The target was a muconolactone isomerase domain-containing protein from Bacteroidota.

Target sequence: MNRIAVLITMHFDNSKGNFEELRQKEMAHIMNWKENELLDGFFIKSDKDGAMIIFKNIPLQDVVKKVEALPFYPYMQEVRYLNFDKIF

Starting antibody Fv, numbered sequentially along each chain: VH: QVQLQQSGDDLVKPGASVKLSCKASGYDFTSSYMDWIKQRPGQGLEWIGRINPLIISTYYNEIFKGKATLTVDISSSTAYIQLSSLSSEDSAVYFCARQRPPRPYFEYWGQGTSVTVSS VL: DIQMTQSPASLSASVGETVTITCRTSGDVVGLVAWYQQKQGKSPQLLVYNSDTLADGVPSRFSGSGSVTQYTLKISSLQPEDFGNYYCQHGQQEPWTFGGGTKVEIK

All structures and binding effects here were computed rather than measured, and may be mistaken.

## Variant 1: CDR-H2 and CDR-L2

We begin with heavy-chain serine 57 to arginine, light-chain asparagine 50 to threonine and light-chain serine 51 to threonine. This variant's predicted affinity for the target decreased. Arg57 put positive charge beside target Lys65, Thr50 still only grazed target Lys16, and Thr51 lost serine's hydrogen bond to Lys16. Other contacts rearranged too, so no one mutation could be blamed. The starting design remained the parent.

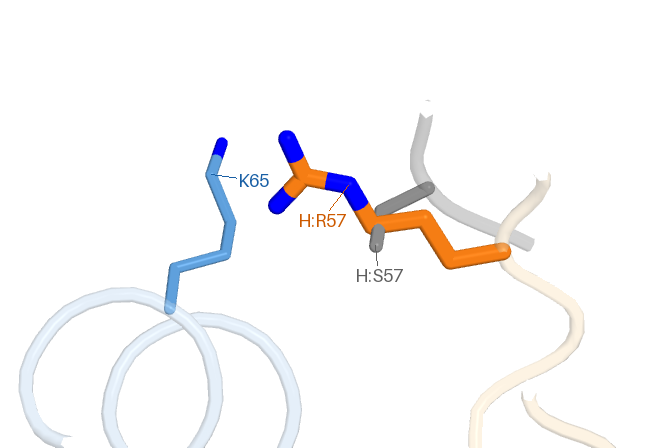
Heavy-chain serine 57 to arginine near target Lys65, with the old side chain gray, the new one orange and the target blue. The close-ups each come from a single predicted structure, whose polar contacts are dashed; the text goes by what most predictions agree on, which may be fewer bonds.

## Variant 2: light-chain 52

Under light-chain aspartate 52 to isoleucine, in CDR-L2, predicted binding was severely impaired. Asp52 had formed a salt bridge with Lys16 in a target loop, despite lying near target Asp13. With isoleucine, no reliable pose emerged, probably because hydrocarbon offered the lysine no polar partner.

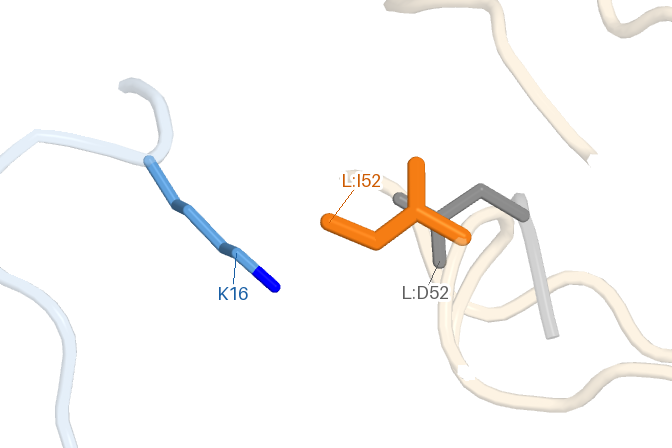
Light-chain aspartate 52 to isoleucine, with target Lys16.

## Variant 3: CDR-H3 and CDR-L1

Next came heavy-chain proline 102 to glycine with light-chain valine 30 to alanine. Predicted affinity went up. Pro102 had rested against target Tyr73, Met76 and Gln77, and Val30 against target Lys16, Gly17, Phe19 and Tyr75. Their replacements made backbone hydrogen bonds instead, Gly102 to Tyr73 and Ala30 to Tyr75.

The pose shifted, giving up three hydrogen bonds elsewhere but bringing heavy-chain Leu54 and Ile55 onto target Leu60, and Leu54 onto target Tyr81. Smaller side chains may have let the loops settle closer, though their contributions could not be separated. This became the parent.

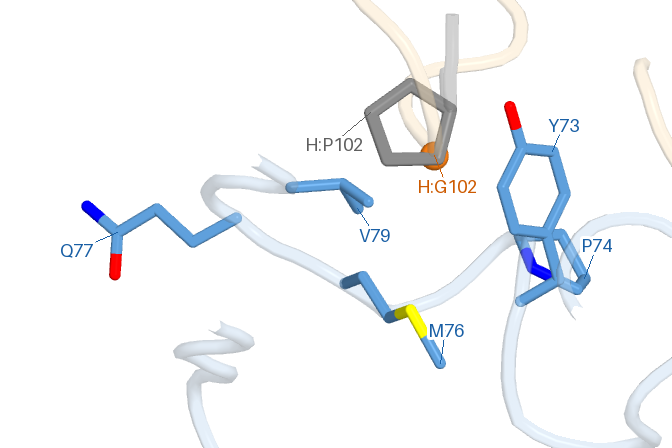
Heavy-chain proline 102 to glycine, with target Tyr73, Pro74, Met76, Gln77 and Val79.

## Variant 4: heavy-chain 103, light-chain 32

Pairing heavy-chain arginine 103 to tyrosine with light-chain leucine 32 to tyrosine was predicted to be highly unfavorable for binding. Arg103, in CDR-H3, had lain along target Gln77 and hydrogen-bonded to its backbone. Leu32, in CDR-L1, had covered target Pro74 and Tyr75. The variant could not be placed with confidence, perhaps because one or both rigid rings fitted poorly.

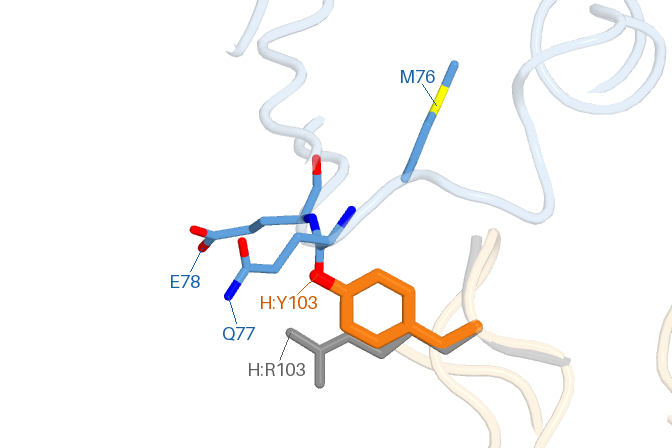
Heavy-chain arginine 103 to tyrosine, laid onto the parent's pose, with target Met76, Gln77 and Glu78.

## Variant 5: light-chain 30

With light-chain alanine 30 to glutamate, modelled affinity for the target decreased sharply. Alanine's backbone had bonded to target Tyr75, whereas glutamate gave no dependable pose. Even with target Lys16 nearby, a long, charged side chain apparently did not suit this close approach.

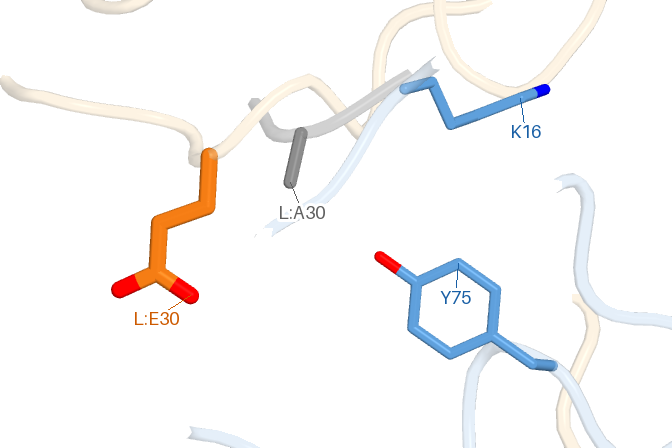
Light-chain alanine 30 to glutamate, with target Lys16 and Tyr75.

## Variant 6: heavy-chain 101

Under heavy-chain proline 101 to leucine, in CDR-H3, predicted binding improved. Proline had touched target Val79. Leucine kept that contact and also reached Tyr81, two residues along the same strand. Its longer hydrocarbon side chain presumably buried more nonpolar surface, and it was carried forward.

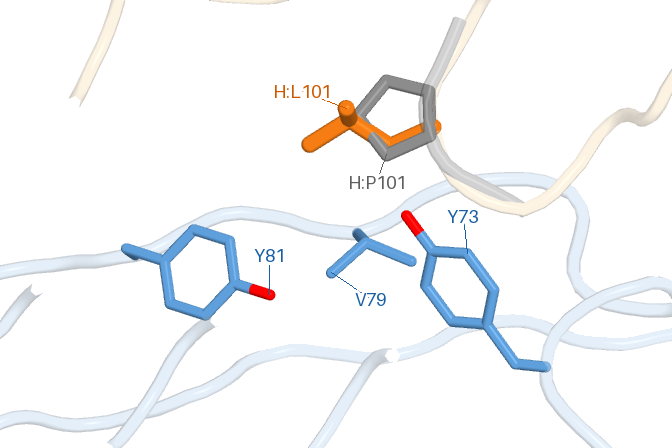
Heavy-chain proline 101 to leucine, with target Tyr73, Val79 and Tyr81.

## Variant 7: heavy-chain 104

For heavy-chain proline 104 to glycine, in the same loop, predicted affinity went down steeply. Pro104 had sat against target Pro74, while glycine made no lasting contact. Heavy-chain Arg103 picked up Pro74, but Tyr33 lost its packing with target Glu68 and its bond to Tyr73, and Leu101 left Tyr81. The proline ring likely supplied both a contact and loop stiffness.

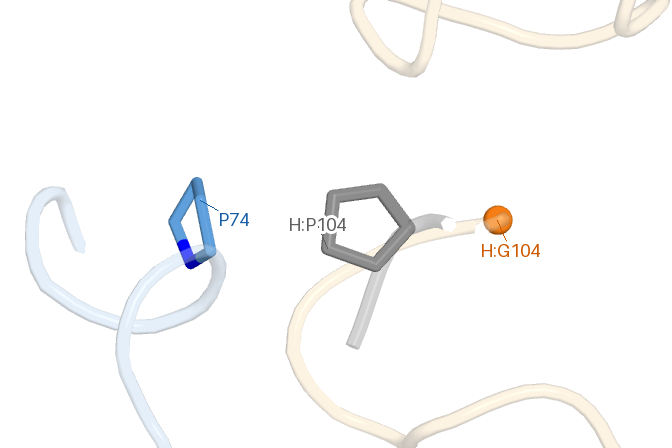
Heavy-chain proline 104 to glycine, with target Pro74.

## Variant 8: three loops

We then come to heavy-chain glycine 102 to isoleucine, light-chain alanine 30 to leucine and light-chain aspartate 52 to threonine. The computed effect on binding was strongly unfavorable. In the parent, Gly102's backbone bonded to target Tyr73 and Met76, Ala30's bonded to Tyr75, and Asp52 paired with Lys16. The variant had no credible pose. Crowding at either backbone contact, or the missing salt bridge, could have contributed.

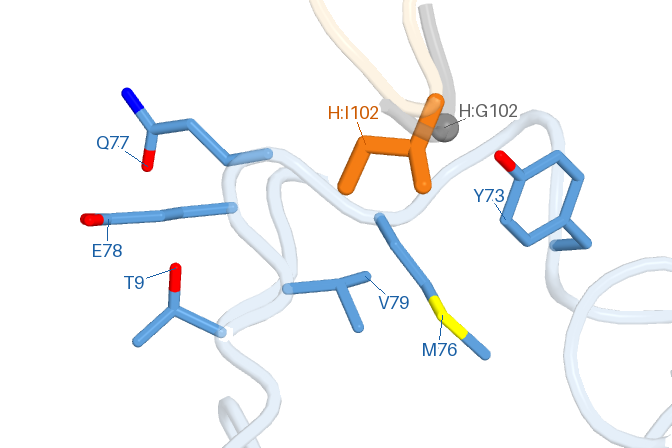
Heavy-chain glycine 102 to isoleucine, with target Thr9, Tyr73 and Met76 through Val79.

## Variant 9: CDR-H1 and the light chain

This variant combined heavy-chain tyrosine 33 to glutamine, light-chain alanine 30 to glycine and light-chain serine 51 to glutamate. Its predicted affinity for the target decreased greatly. Tyr33 had hydrogen-bonded to target Glu68 and Tyr73, Ala30 had bonded to Tyr75, and Ser51 had only brushed Lys16. No trustworthy pose remained. Glutamine can hydrogen-bond but lacks tyrosine's ring and reach, which was one possible cause among three.

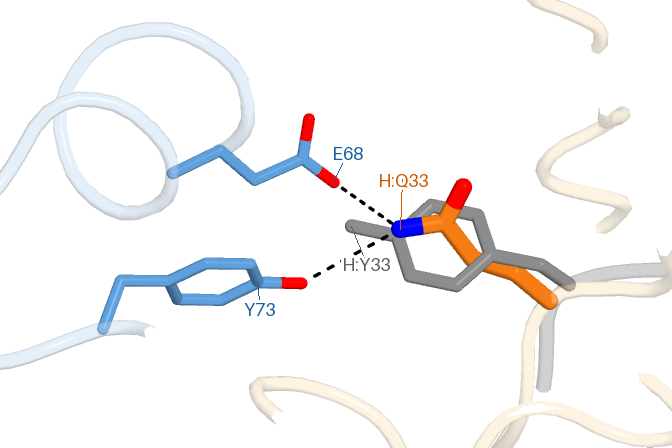
Heavy-chain tyrosine 33 to glutamine, with target Glu68 and Tyr73.

## Variant 10: heavy-chain 55

Under heavy-chain isoleucine 55 to phenylalanine, in CDR-H2, modelled binding was badly impaired. Ile55 had nestled against Leu60, Gln61 and Val64 on a target helix, and phenylalanine left the pose uncertain. Both residues are hydrophobic, so size or shape was the likely problem.

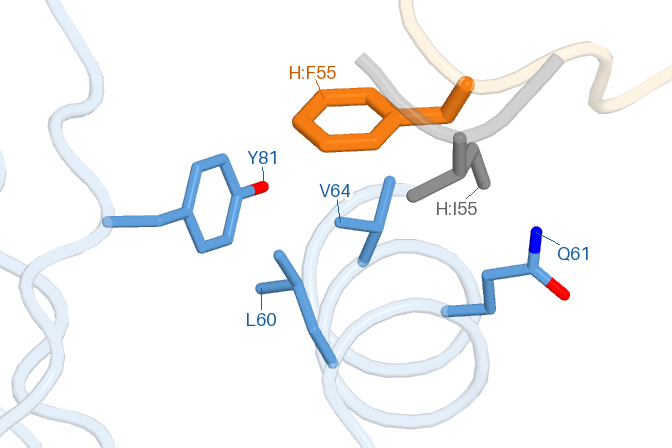
Heavy-chain isoleucine 55 to phenylalanine, with target Leu60, Gln61, Val64 and Tyr81.

## Variant 11: CDR-H1, CDR-L1 and CDR-L3

Here the mutations were heavy-chain serine 31 to glutamine, light-chain valine 33 to leucine and light-chain glutamine 93 to glutamate. Predicted affinity went up. None of the old residues had held a steady contact, and neither light-chain replacement did. Gln31, however, lay against target Arg80 and hydrogen-bonded to the backbone of Tyr81, while heavy-chain Asp28 gained a salt bridge with Arg80.

Glutamine's reach toward that strand was a plausible explanation, although it was not tested alone. All three mutations entered the parent.

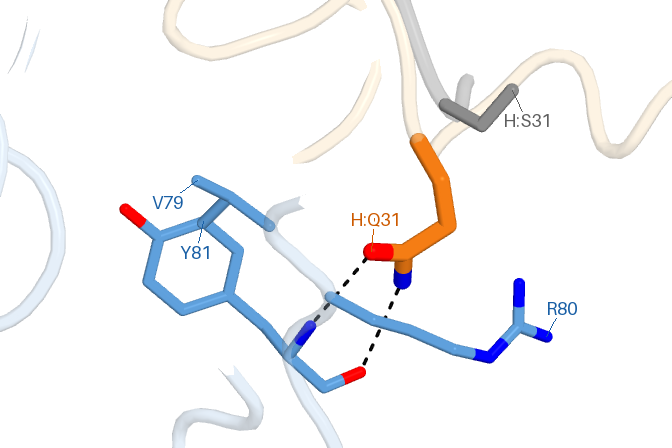
Heavy-chain serine 31 to glutamine, with target Val79, Arg80 and Tyr81.

## Variant 12: heavy-chain 54 and 102

Heavy-chain leucine 54 to phenylalanine, with heavy-chain glycine 102 to alanine, was predicted to be very unfavorable for binding. Phe54 met target Leu60 and Tyr81 as leucine had. Ala102 kept the backbone bond to target Tyr73 and added packing against Tyr73 and Met76. Nothing in these contacts explained the drop.

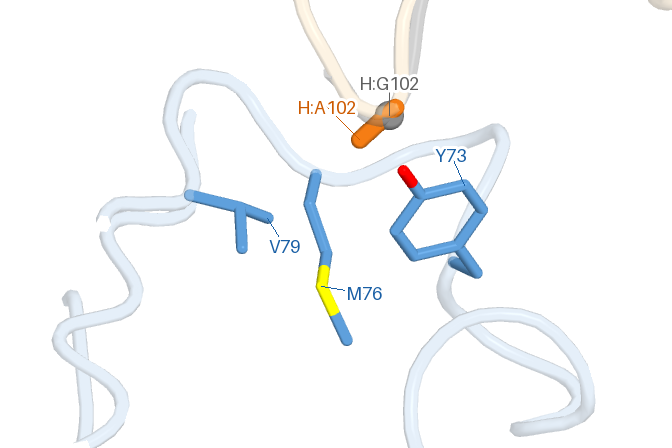
Heavy-chain glycine 102 to alanine, with target Tyr73, Met76 and Val79.

## Variant 13: heavy-chain 100 and CDR-L1

With heavy-chain arginine 100 to asparagine, light-chain alanine 30 to tryptophan and light-chain leucine 32 to phenylalanine, computed affinity for the target decreased markedly. Neutral Asn100, in CDR-H3, lost arginine's salt bridge to target Glu78 and merely skimmed Gln77. Trp30 traded the backbone bond to target Tyr75 for glancing contacts, while Phe32 still covered Pro74 and Tyr75. Heavy-chain Tyr33 and Arg103 also lost contacts. The broken polar interactions may together have accounted for the decline.

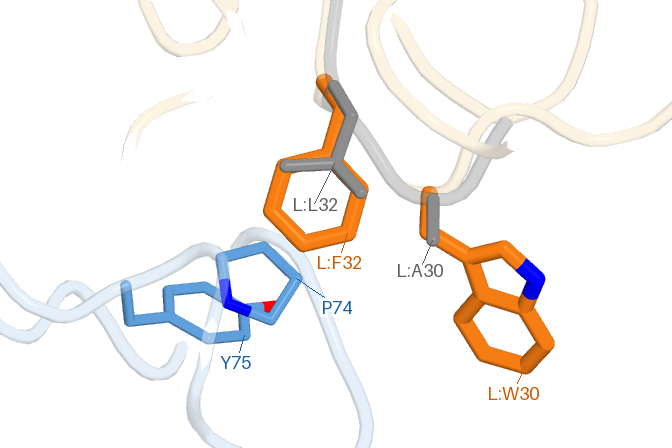
Light-chain leucine 32 to phenylalanine and alanine 30 to tryptophan, with target Pro74 and Tyr75.

## Variant 14: heavy-chain 31 and 102, light-chain 51

Under heavy-chain glutamine 31 to aspartate, heavy-chain glycine 102 to valine and light-chain serine 51 to aspartate, predicted binding was greatly impaired. Gln31 had engaged target Arg80 and Tyr81, Gly102 had bonded to Tyr73, and Ser51 had scarcely met Lys16. Although both aspartates were introduced near positive target residues, no convincing pose resulted. Valine's branched side chain may have crowded the backbone contact, but it was not isolated.

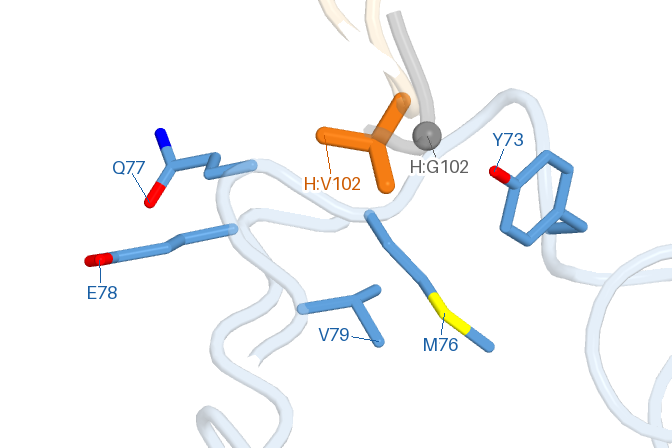
Heavy-chain glycine 102 to valine, with target Tyr73 and Met76 through Val79.

## Variant 15: heavy-chain 101, light-chain 32

For heavy-chain leucine 101 to phenylalanine with light-chain leucine 32 to tryptophan, predicted affinity went far down. Each ring kept its leucine's target partners, Val79 and Tyr81 for Phe101, and Pro74 and Tyr75 for Trp32. Elsewhere, heavy-chain Arg100 lost its salt bridge, Arg103 its bond to target Gln77, and Tyr33 its packing with Glu68. The added bulk may have displaced those residues.

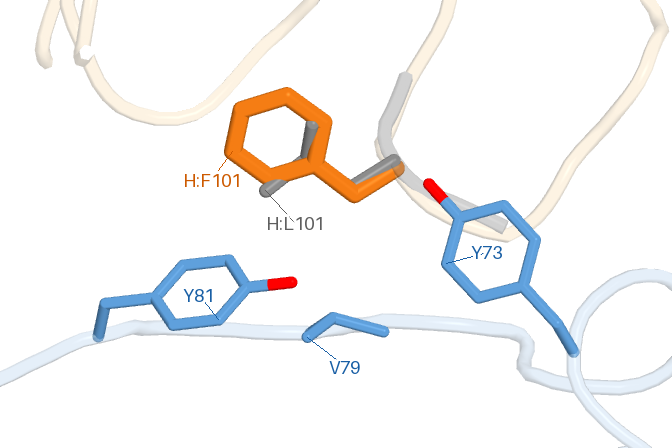
Heavy-chain leucine 101 to phenylalanine, with target Tyr73, Val79 and Tyr81.

## Variant 16: light-chain 52

Light-chain aspartate 52 to asparagine was predicted to be roughly neutral for binding. The salt bridge with target Lys16 became a hydrogen bond. Set beside the isoleucine result in an earlier parent, this suggested that a suitably shaped polar partner mattered more than charge. The parent kept its aspartate.

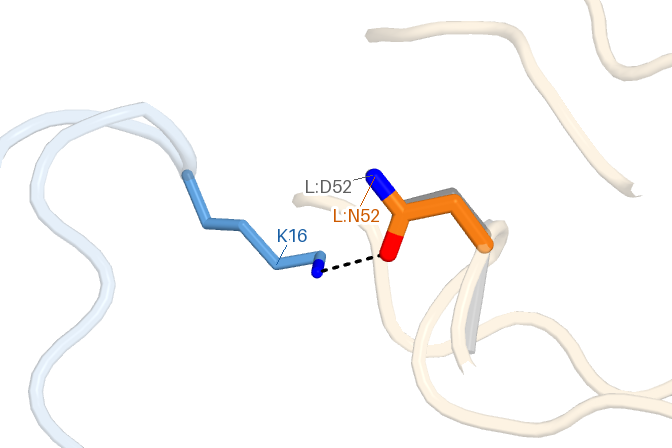
Light-chain aspartate 52 to asparagine, with target Lys16.

## The resulting design

The best design was variant 11, with heavy-chain Gln31, Leu101 and Gly102 and light-chain Ala30, Leu33 and Glu93. Its interface was confidently modelled, and its predicted binding was far better than at the start.

Final sequence: VH: QVQLQQSGDDLVKPGASVKLSCKASGYDFTQSYMDWIKQRPGQGLEWIGRINPLIISTYYNEIFKGKATLTVDISSSTAYIQLSSLSSEDSAVYFCARQRLGRPYFEYWGQGTSVTVSS VL: DIQMTQSPASLSASVGETVTITCRTSGDVAGLLAWYQQKQGKSPQLLVYNSDTLADGVPSRFSGSGSVTQYTLKISSLQPEDFGNYYCQHGQEEPWTFGGGTKVEIK

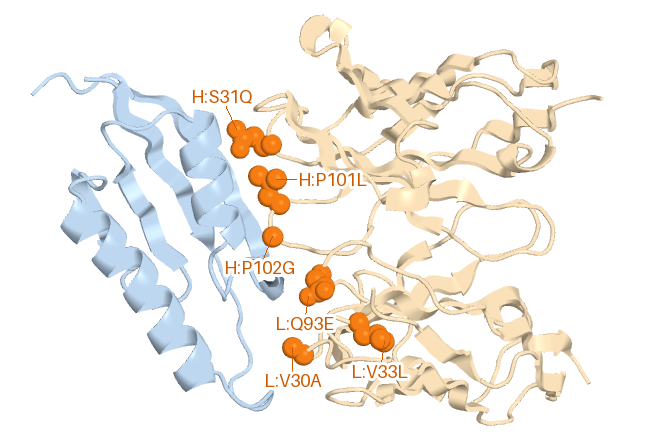
The final complex, with the target pale blue, the binder pale orange and the changed side chains as orange spheres.

So what did this target want? The predictions favored aliphatic side chains on its hydrophobic patches: heavy-chain Leu54 and Ile55 around target Leu60, Leu101 on Val79 and Tyr81, and Pro104 and light-chain Leu32 at Pro74. They favored small residues, heavy-chain Gly102 and light-chain Ala30, where the binder's backbone met target Tyr73 and Tyr75.

Polar partners completed the interface. Heavy-chain Tyr33 served target Glu68 and Tyr73, Arg100 and Arg103 served Glu78 and Gln77, and Asp28 and Gln31 served Arg80 and Tyr81. Target Lys16, also held by light-chain Asn50, accepted aspartate or asparagine at light-chain 52.

The predictions argued against glycine at heavy-chain 104, phenylalanine at heavy-chain 55, glutamate at light-chain 30 and isoleucine at light-chain 52. More tentatively, since these came in combinations, they discouraged enlarging heavy-chain Gly102 or replacing the contacting leucines with aromatic rings.